A nanobody against the Caedibacter UPF0102 protein BGO76_02070

Target sequence: MQAERKGRWAERISRILLRLKGYQILATRYKTPVGEIDIIAKRRKILAIIEVKARSTQSLALESLGFSQQQRIQRAATWFLSKNPKLASLQVRFDIILVLPLRWNHLQNMWFIQNGD

Starting nanobody sequence: QVQLVESGGGSVQAGGSLRLSCAASGNISNIDMYGWFRQAPGKEREGVAALITGDGSTYYADSVKGRFTVSLDNAKNTVYLQMNSLKPEDTALYYCAAYPNYLRVKKPTVPIKIYWGQGTQVTVSA

Here is the predicted structure of the unmutated complex.
Amino acid sequence: MQAERKGRWAERISRILLRLKGYQILATRYKTPVGEIDIIAKRRKILAIIEVKARSTQSLALESLGFSQQQRIQRAATWFLSKNPKLASLQVRFDIILVLPLRWNHLQNMWFIQNGD
Amino acid sequence: QVQLVESGGGSVQAGGSLRLSCAASGNISNIDMYGWFRQAPGKEREGVAALITGDGSTYYADSVKGRFTVSLDNAKNTVYLQMNSLKPEDTALYYCAAYPNYLRVKKPTVPIKIYWGQGTQVTVSA
């Protein structure tokens, strides 16, 4: 319940960040029989398959993405492309957006400004 | 390269059964998943069933659960879709797909290659 609210806030922040970086959001909380994806976004020739992690530290956020979850995300991405053949030529990239308490509460998206993408 | 050849389509009356086959050949050792998709005229392509090669897990669209069964014969490298209790709304062109295991790819920004068959028609009359 509290974790679900934090997850929804982290996903909302992630969508704002992606739009500021010029991404087009194609889907959110994309569910398939074979897996789920938090955000699917596109910029130029890149199809970004994005998992949003909201944890107390960066190491905890990265440790929570196990091999099994990576496989499910990958399978869901291929399912998405099978339904959207016009996107099949894009270069698929698997991204993680980290939403950390200190950066969110303390510096209001400083993480996004400093990435310099 | 992977080649997929579907067969077993045809016409059947509602309530009937068909079994589709998808023979896979070529470099198939790195296939993670096989899928069945269908497309009716004027509609978007939709997923029907999937099979994970590593553990045999199967997944189905809600519209076909309990009626369709996907299976793999490793000796023949052939994926089957057993379709029972067919309905007119199951009428579509059915496609087999094969998906490489992308977790073994060292370049994460390369295009995903999905291998498709040519399709086999299934027609279910009332």
């Amino acid at each position: 319940m509290q974790a679900e609210r934090k997850g929804r806030w982290a996903e909302r922040i992630s969508r704002i960040l992606l739009r500021l970086k010029g991404y087009q959001i194609l889907a959110t909380r994309y569910k398939t029989p074979v897996g789920e994806i938090d955000i699917i976004a596109k910029r130029r020739k890149i199809l970004a398959i994005i998992e949003v992690k909201a944890r107390s530290t960066q190491s905890l956020a990265l440790e929570s993405l196990g091999f099994s979850q990576q496989q499910r995300i990958q399978r869901a991405a291929t399912w998405f492309l099978s339904k959207n053949p016009k996107l099949a030529s894009l270069q698929v990239r698997f991204d993680i957006i980290l939403v950390l308490p200190l950066r969110w509460n303390h510096l209001q998206n400083m993480w996004f400004i400093q990435n310099g993408d | 390269q992977v080649q997929l050849v579907e067969s077993g389509g045809g016409s059947v009356q509602a309530g009937g059964s068909l079994r589709l086959s998808c023979a896979a050949s070529g470099n198939i050792s790195n296939i993670d998943m096989y899928g069945w998709f269908r497309q009716a005229p004027g509609k978007e392509r939709e997923g029907v069933a999937a099979l994970i090669t590593g553990d045999g897990s199967t997944y189905y669209a809600d519209s076909v659960k309990g009626r369709f069964t996907v299976s793999l014969d490793n000796a023949k490298n052939t994926v089957y879709l057993q379709m029972n209790s067919l309905k007119p709304e199951d009428t579509a062109l059915y496609y087999c797909a094969a998906y490489p295991n992308y977790l073994r790819v060292k370049k994460p920004t390369v295009p995903i290659k999905i291998y498709w068959g040519q399709g086999t028609q299934v027609t279910v009359s009332a």

The site on this UPF0102 protein centered on a helical stretch from Phe67 to Lys83, flanked by a strand around Val92 and a loop carrying Pro33 and Val34. The nanobody's CDR3 lay along the helix and strand, while CDR1, CDR2 and part of the framework met the target's Arg75, Trp79, Ser82 and the loop. Residues are numbered sequentially along each chain, without an antibody numbering scheme, and every swap was in the binder. All complexes were modeled, and all binding outcomes are predictions rather than measurements.

The first candidate combined Thr109Leu and Pro111Lys in CDR3, where the threonine had rested on the target's Arg93 and the proline on its Gln91. The predicted effect on binding was favorable, and both swaps were kept. Leu109 reached the target's Ile46, Gln91 and Arg93, and Lys111 met its Ser89, while the binder's Tyr102 lost its packing on the helix. Wider coverage of the strands or release of the proline's backbone constraint may have helped, but neither swap could be credited alone.

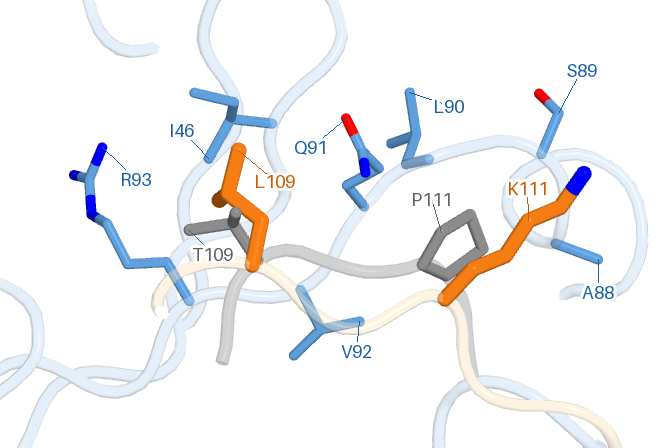
Thr109Leu and Pro111Lys near the target's Ile46, Ser89, Gln91 and Arg93, with old side chains gray, new ones orange and target residues blue. Dashes in these pictures mark polar contacts in a single prediction; the description keeps to bonds found in a majority of the models.

Leu103His and Leu109Gly replaced two CDR3 leucines. Leu103 had lain against the target's Phe67, Gln70, Gln71 and Gln74, with a backbone hydrogen bond to Gln74, and Leu109 against the strands. Carrying these swaps, the binder was predicted to bind worse than the best design so far. His103 only grazed the target's Asn115, and Gly109 hardly reached the strands. Losing the leucine's fit against the helix was a plausible cause, though a flexible glycine could also have loosened the loop.

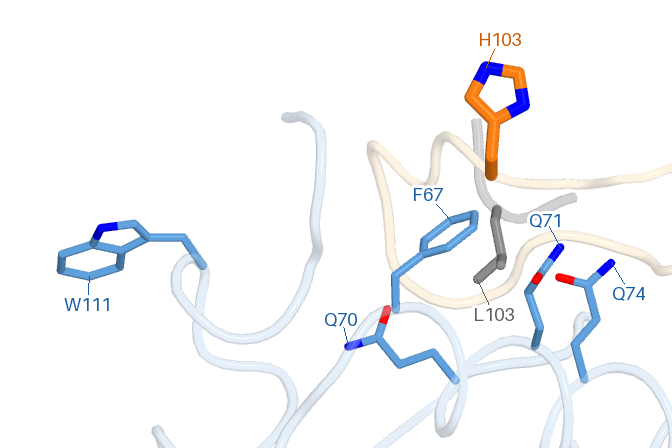
Leu103His beside the target's Phe67, Gln70, Gln71 and Gln74.

Another candidate paired Tyr59Glu with Leu103Asn. Tyr59, in CDR2, had covered the target's Pro33 and Val34, and Leu103 had occupied the patch around its Phe67. The model suggested that the pair hindered recognition, so it was dropped. Glu59 retained only Pro33 and Asn103 only Phe67. Both swaps put polar groups against largely nonpolar surfaces, and either could have been responsible.

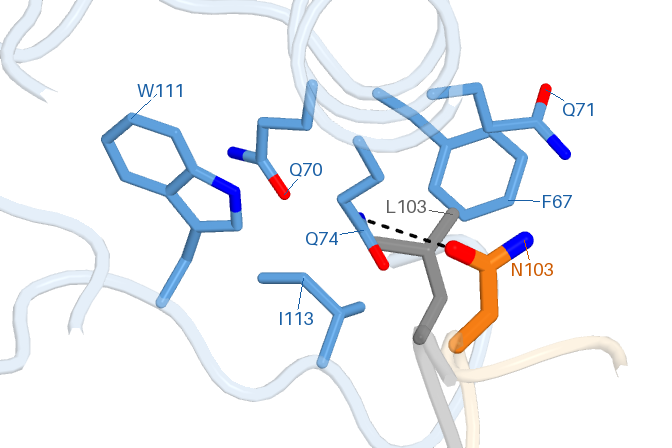
Leu103Asn with the target's Phe67, Gln70, Gln71 and Gln74.

Ala50Trp and Val110Phe introduced aromatic rings in CDR2 and CDR3. Ala50 had touched the target's Trp79, and Val110 had formed a backbone-to-backbone hydrogen bond with its Val92. Predicted affinity improved over the best design so far, and both were carried forward. Trp50 lay against Trp79, while Phe110 kept the hydrogen bond and added contact with the target's Phe94. The binder's Phe37 came away from Trp79 and Ser82, and its Leu103 lost the bond to Gln74. Burying more aromatic surface probably outweighed these losses, although each ring's share was unknown.

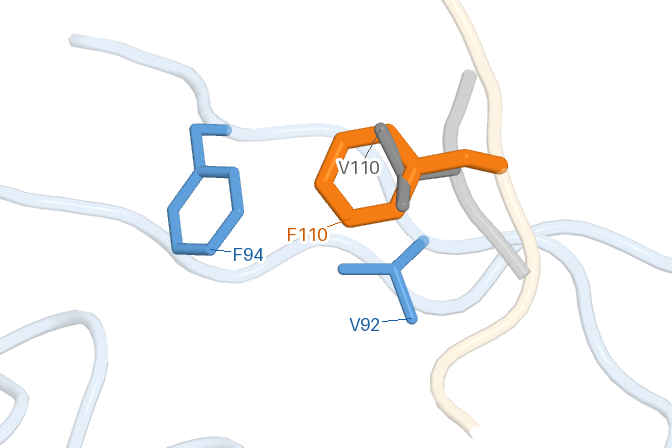
Val110Phe next to the target's Val92 and Phe94.

Phe110Asp was tried alone, at the residue that paired with the target's Val92 and leaned on its Phe94. The prediction was strongly unfavorable, and the swap was discarded. No reliable bound arrangement emerged, so there were no new contacts to read. Valine and phenylalanine had both been accommodated here, suggesting that a charge was costly to bury beside these hydrophobic residues.

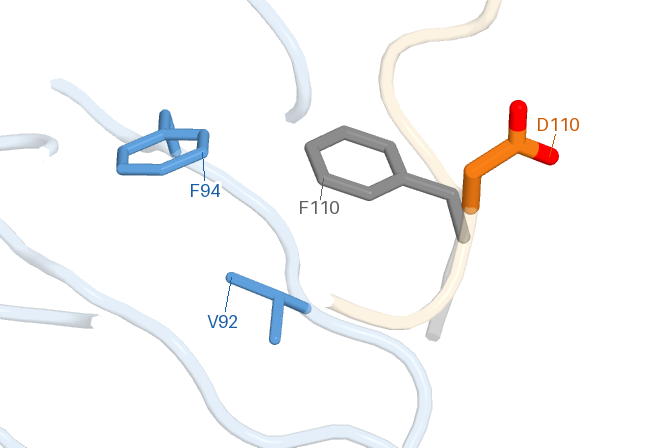
Phe110Asp by the target's Val92 and Phe94.

Tyr102Thr shortened a CDR3 residue whose ring had rested on the target's Gln74 and Thr78 and whose backbone hydrogen-bonded to Gln74. With this swap, the binder was expected to bind better, and it became the best design so far. Thr102 gave up the packing but kept the backbone bond and added a side-chain hydrogen bond to Gln74. A short hydroxyl-bearing residue apparently suited the glutamine's amide better than a bulky ring did.

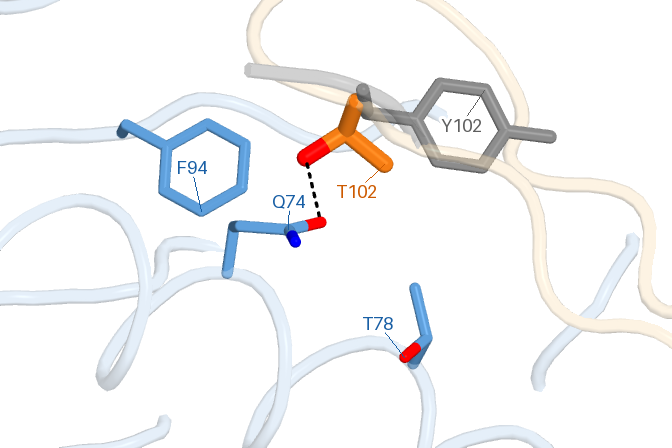
Tyr102Thr alongside the target's Gln74, Thr78 and Phe94.

Asp32Glu and Lys111Arg each preserved a charge. Asp32, in CDR1, had made a salt bridge to the target's Arg75 and a hydrogen bond to its Gln74, while Lys111 by now rested on its Gln91. The model suggested that recognition was severely hindered, and neither swap was kept. The complex could not be modeled with confidence. The longer glutamate might have misplaced the salt bridge, or arginine might have fitted poorly, but matching charge was evidently not enough.

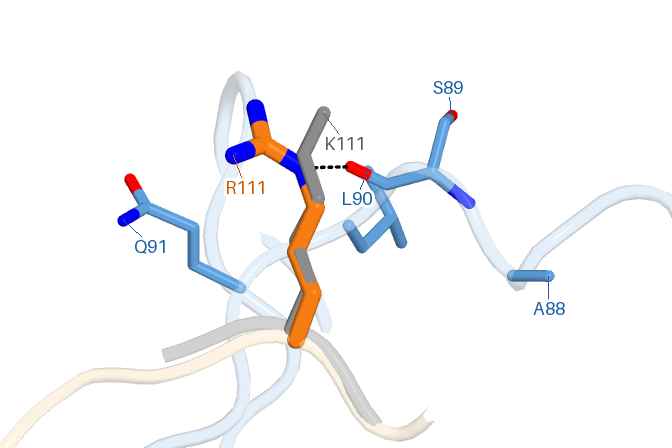
Lys111Arg near the target's Ala88, Ser89, Leu90 and Gln91.

Trp50Ala and Leu109Thr restored two starting residues. Trp50 had contacted the target's Trp79, and Leu109 its Ile46, Gln91, Val92 and Arg93. Predicted affinity fell far below that of the best design so far, which stayed in place. Ala50 still touched Trp79, and Thr109 kept its neighbors except Gln91. The binder's Phe37 shifted from the target's Lys83 back to Trp79 and Ser82, and Asp32 lost its bond to Gln74. Removing the large ring plausibly changed how the binder sat on the helix, though the pair did not isolate that effect.

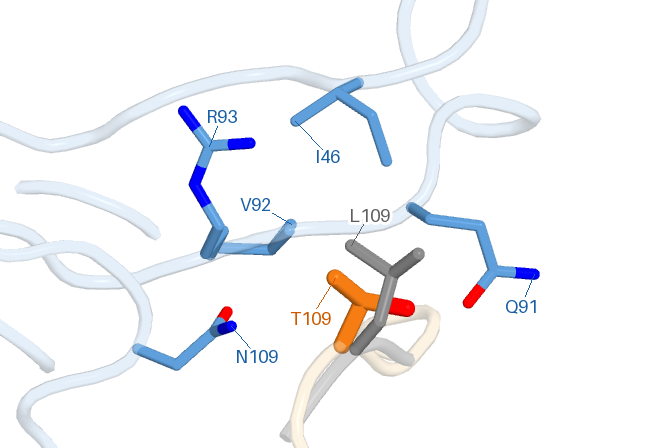
Leu109Thr among the target's Ile46, Gln91, Val92 and Arg93.

Ile52Thr and Tyr59Arg both altered CDR2, where Ile52 had leaned on the target's Arg75 and Tyr59 on its Pro33 and Val34. The computed effect on binding was strongly unfavorable, and the candidate was set aside. It yielded no trustworthy complex. Threonine offered less nonpolar surface, and arginine brought positive charge to a region already holding Arg75, so either might have disrupted docking.

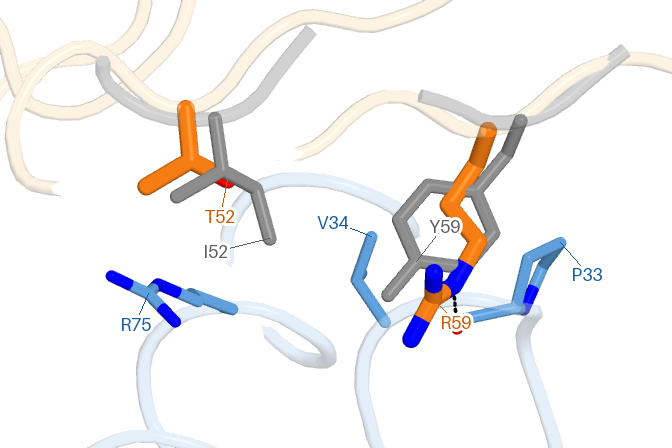
Ile52Thr and Tyr59Arg with the target's Pro33, Val34 and Arg75.

Thr102Phe was combined with Ile114Leu in CDR3. Thr102 had hydrogen-bonded to the target's Gln74, and Ile114 had sat against its Thr78 and Ser82. This binder was predicted to bind worse than the best design so far and was not kept. Phe102 retained the backbone bond but traded the side-chain bond for packing on Gln74 and Thr78, much like the earlier tyrosine. Leu114 added contact with the target's Leu81. The result was consistent with a preference for threonine at 102, although Leu114 may have contributed.

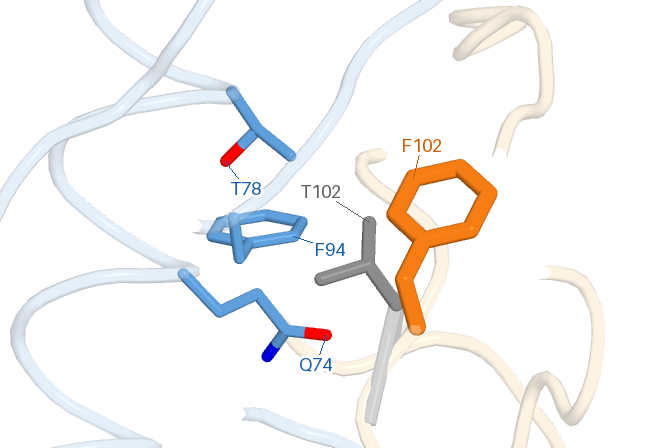
Thr102Phe facing the target's Gln74, Thr78 and Phe94.

Val105Ser changed a CDR3 residue that only brushed the target's Phe112. The model suggested a large loss of recognition, so valine stayed. Ser105 brushed Phe112 in the same way, and the contacts did not explain the result. The branched, nonpolar valine may have supported the shape of the loop.

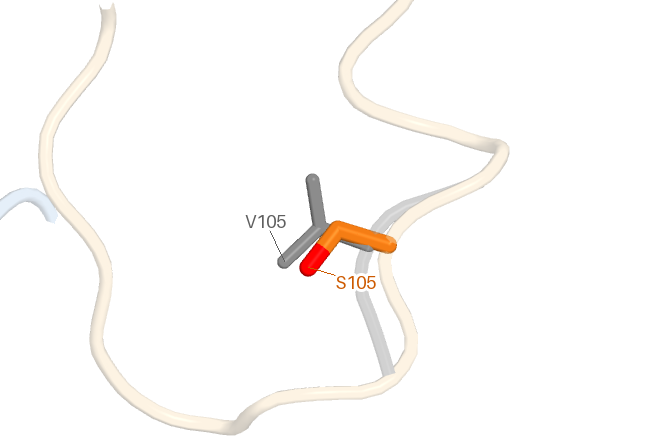
Val105Ser, with no target residue close enough to be drawn.

Trp50Tyr exchanged one aromatic residue for another opposite the target's Trp79. Expected affinity declined sharply from the best design so far, and tryptophan was retained. Tyr50 still met Trp79, so the contact alone did not account for the difference. This single swap showed that the position mattered, probably because tryptophan's broader ring system filled the space better than the smaller, hydroxyl-tipped ring.

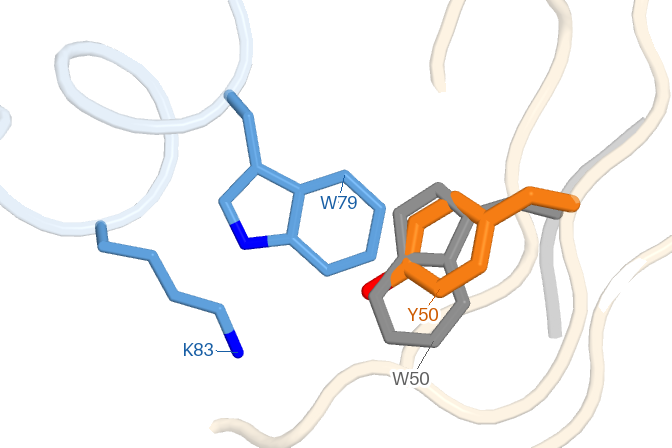
Trp50Tyr opposite the target's Trp79 and Lys83.

Leu109Ser trimmed the side chain spanning the target's Ile46, Gln91, Val92 and Arg93. The predicted effect was about neutral, and leucine remained. Ser109 touched only Arg93, and the binder's Pro108 and Lys111 lost their contacts with the target's Asn109 and Gln91, respectively. Meanwhile, the backbone of Phe110 gained a hydrogen bond to Gln91, which may have compensated. Leucine's packing thus seemed dispensable, pointing toward the accompanying swaps as the likelier causes of the earlier declines with glycine and threonine here.

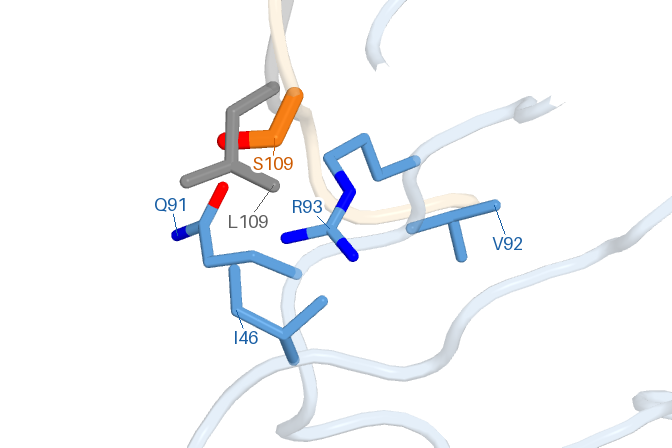
Leu109Ser beside the target's Ile46, Gln91, Val92 and Arg93.

Trp50Ala was also paired with Tyr99Phe. Trp50 had faced the target's Trp79, while Tyr99, in CDR3, had lain on its Thr78 and Ser82 and hydrogen-bonded to Ser82. Carrying both, the binder was predicted to bind far worse, and the pair was rejected. Ala50 scarcely reached the target's Val34 and Trp79, and the binder's Phe37 again moved toward Trp79. Phe99 kept its packing but lacked the hydroxyl for the hydrogen bond. Losing Trp50 could have explained the drop, leaving the hydroxyl's value uncertain.

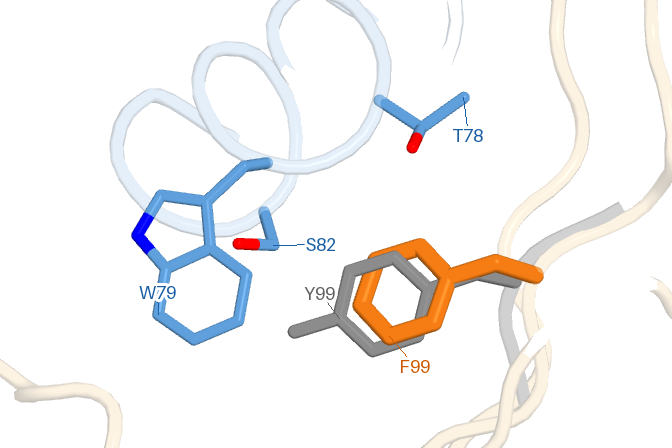
Tyr99Phe with the target's Thr78, Trp79 and Ser82.

Leu103Phe and Lys111Met altered the residues touching the target's Phe67 patch and its Gln91, respectively. The model suggested that recognition suffered greatly, and the best design so far was unchanged. No dependable docking was found. Phenylalanine may have been too bulky for the leucine's place, or lysine's charge may have mattered at 111, but the two effects could not be separated.

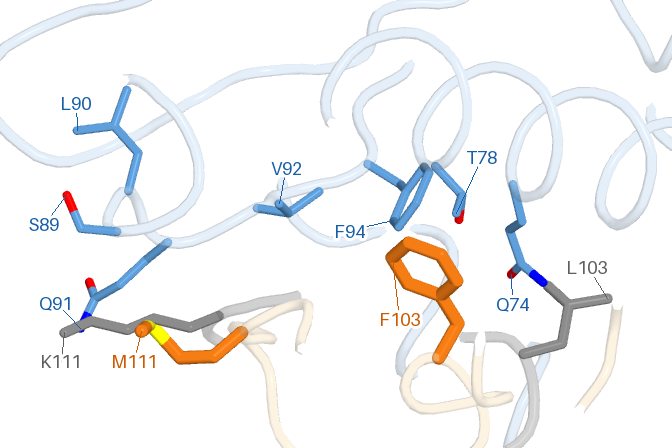
Leu103Phe and Lys111Met, shown with the target's Gln74, Thr78, Ser89, Gln91 and Phe94.

Lys106Arg changed a CDR3 residue lying against the target's Phe112. Predicted affinity showed no real departure from the best design so far, and lysine was kept. Arg106 made the same contact, suggesting that either long, positively charged side chain could lie across that ring.

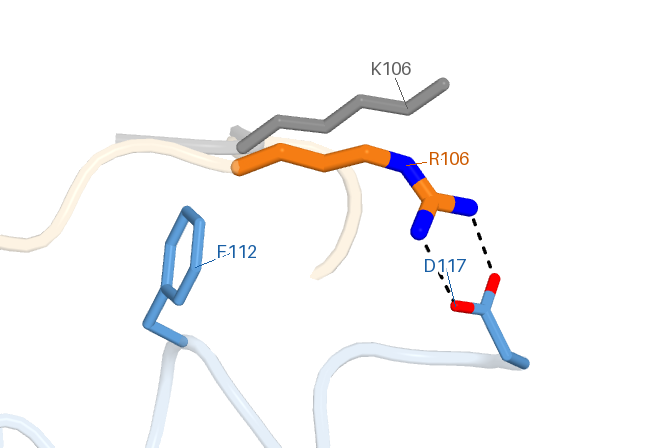
Lys106Arg near the target's Phe112 and Asp117.

The best design overall carried Ala50Trp, Tyr102Thr, Thr109Leu, Val110Phe and Pro111Lys. It was predicted to bind far better than the starting nanobody, with moderate confidence in its modeled interface.

Final nanobody sequence: QVQLVESGGGSVQAGGSLRLSCAASGNISNIDMYGWFRQAPGKEREGVAWLITGDGSTYYADSVKGRFTVSLDNAKNTVYLQMNSLKPEDTALYYCAAYPNTLRVKKPLFKIKIYWGQGTQVTVSA

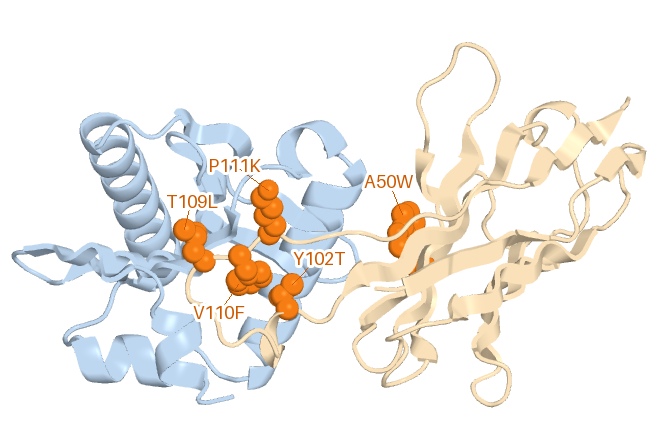
The whole final complex, with the target pale blue, the binder pale orange and the side chains that differ from the start as orange spheres.

For this target, the predictions favored tryptophan at binder position 50 against the target's Trp79, threonine at 102 hydrogen-bonding to its Gln74, and a hydrophobic residue at 110, with the backbone paired to its Val92 and a ring reaching its Phe94. They also favored keeping the binder's Val105, despite its minimal contact. Evidence from paired swaps, and therefore less certain, supported the binder's Leu103 at the Phe67 patch, Asp32 and Ile52 at Arg75, Tyr59 over Pro33 and Val34, Tyr99 at Ser82, and Lys111 at Gln91. Position 109 accepted leucine or serine, and 106 accepted lysine or arginine. The changes to avoid, by these predictions, were a smaller residue at 50, an aromatic ring at 102, serine at 105, a negative charge at 110 and, more tentatively, polar or bulkier replacements at 103.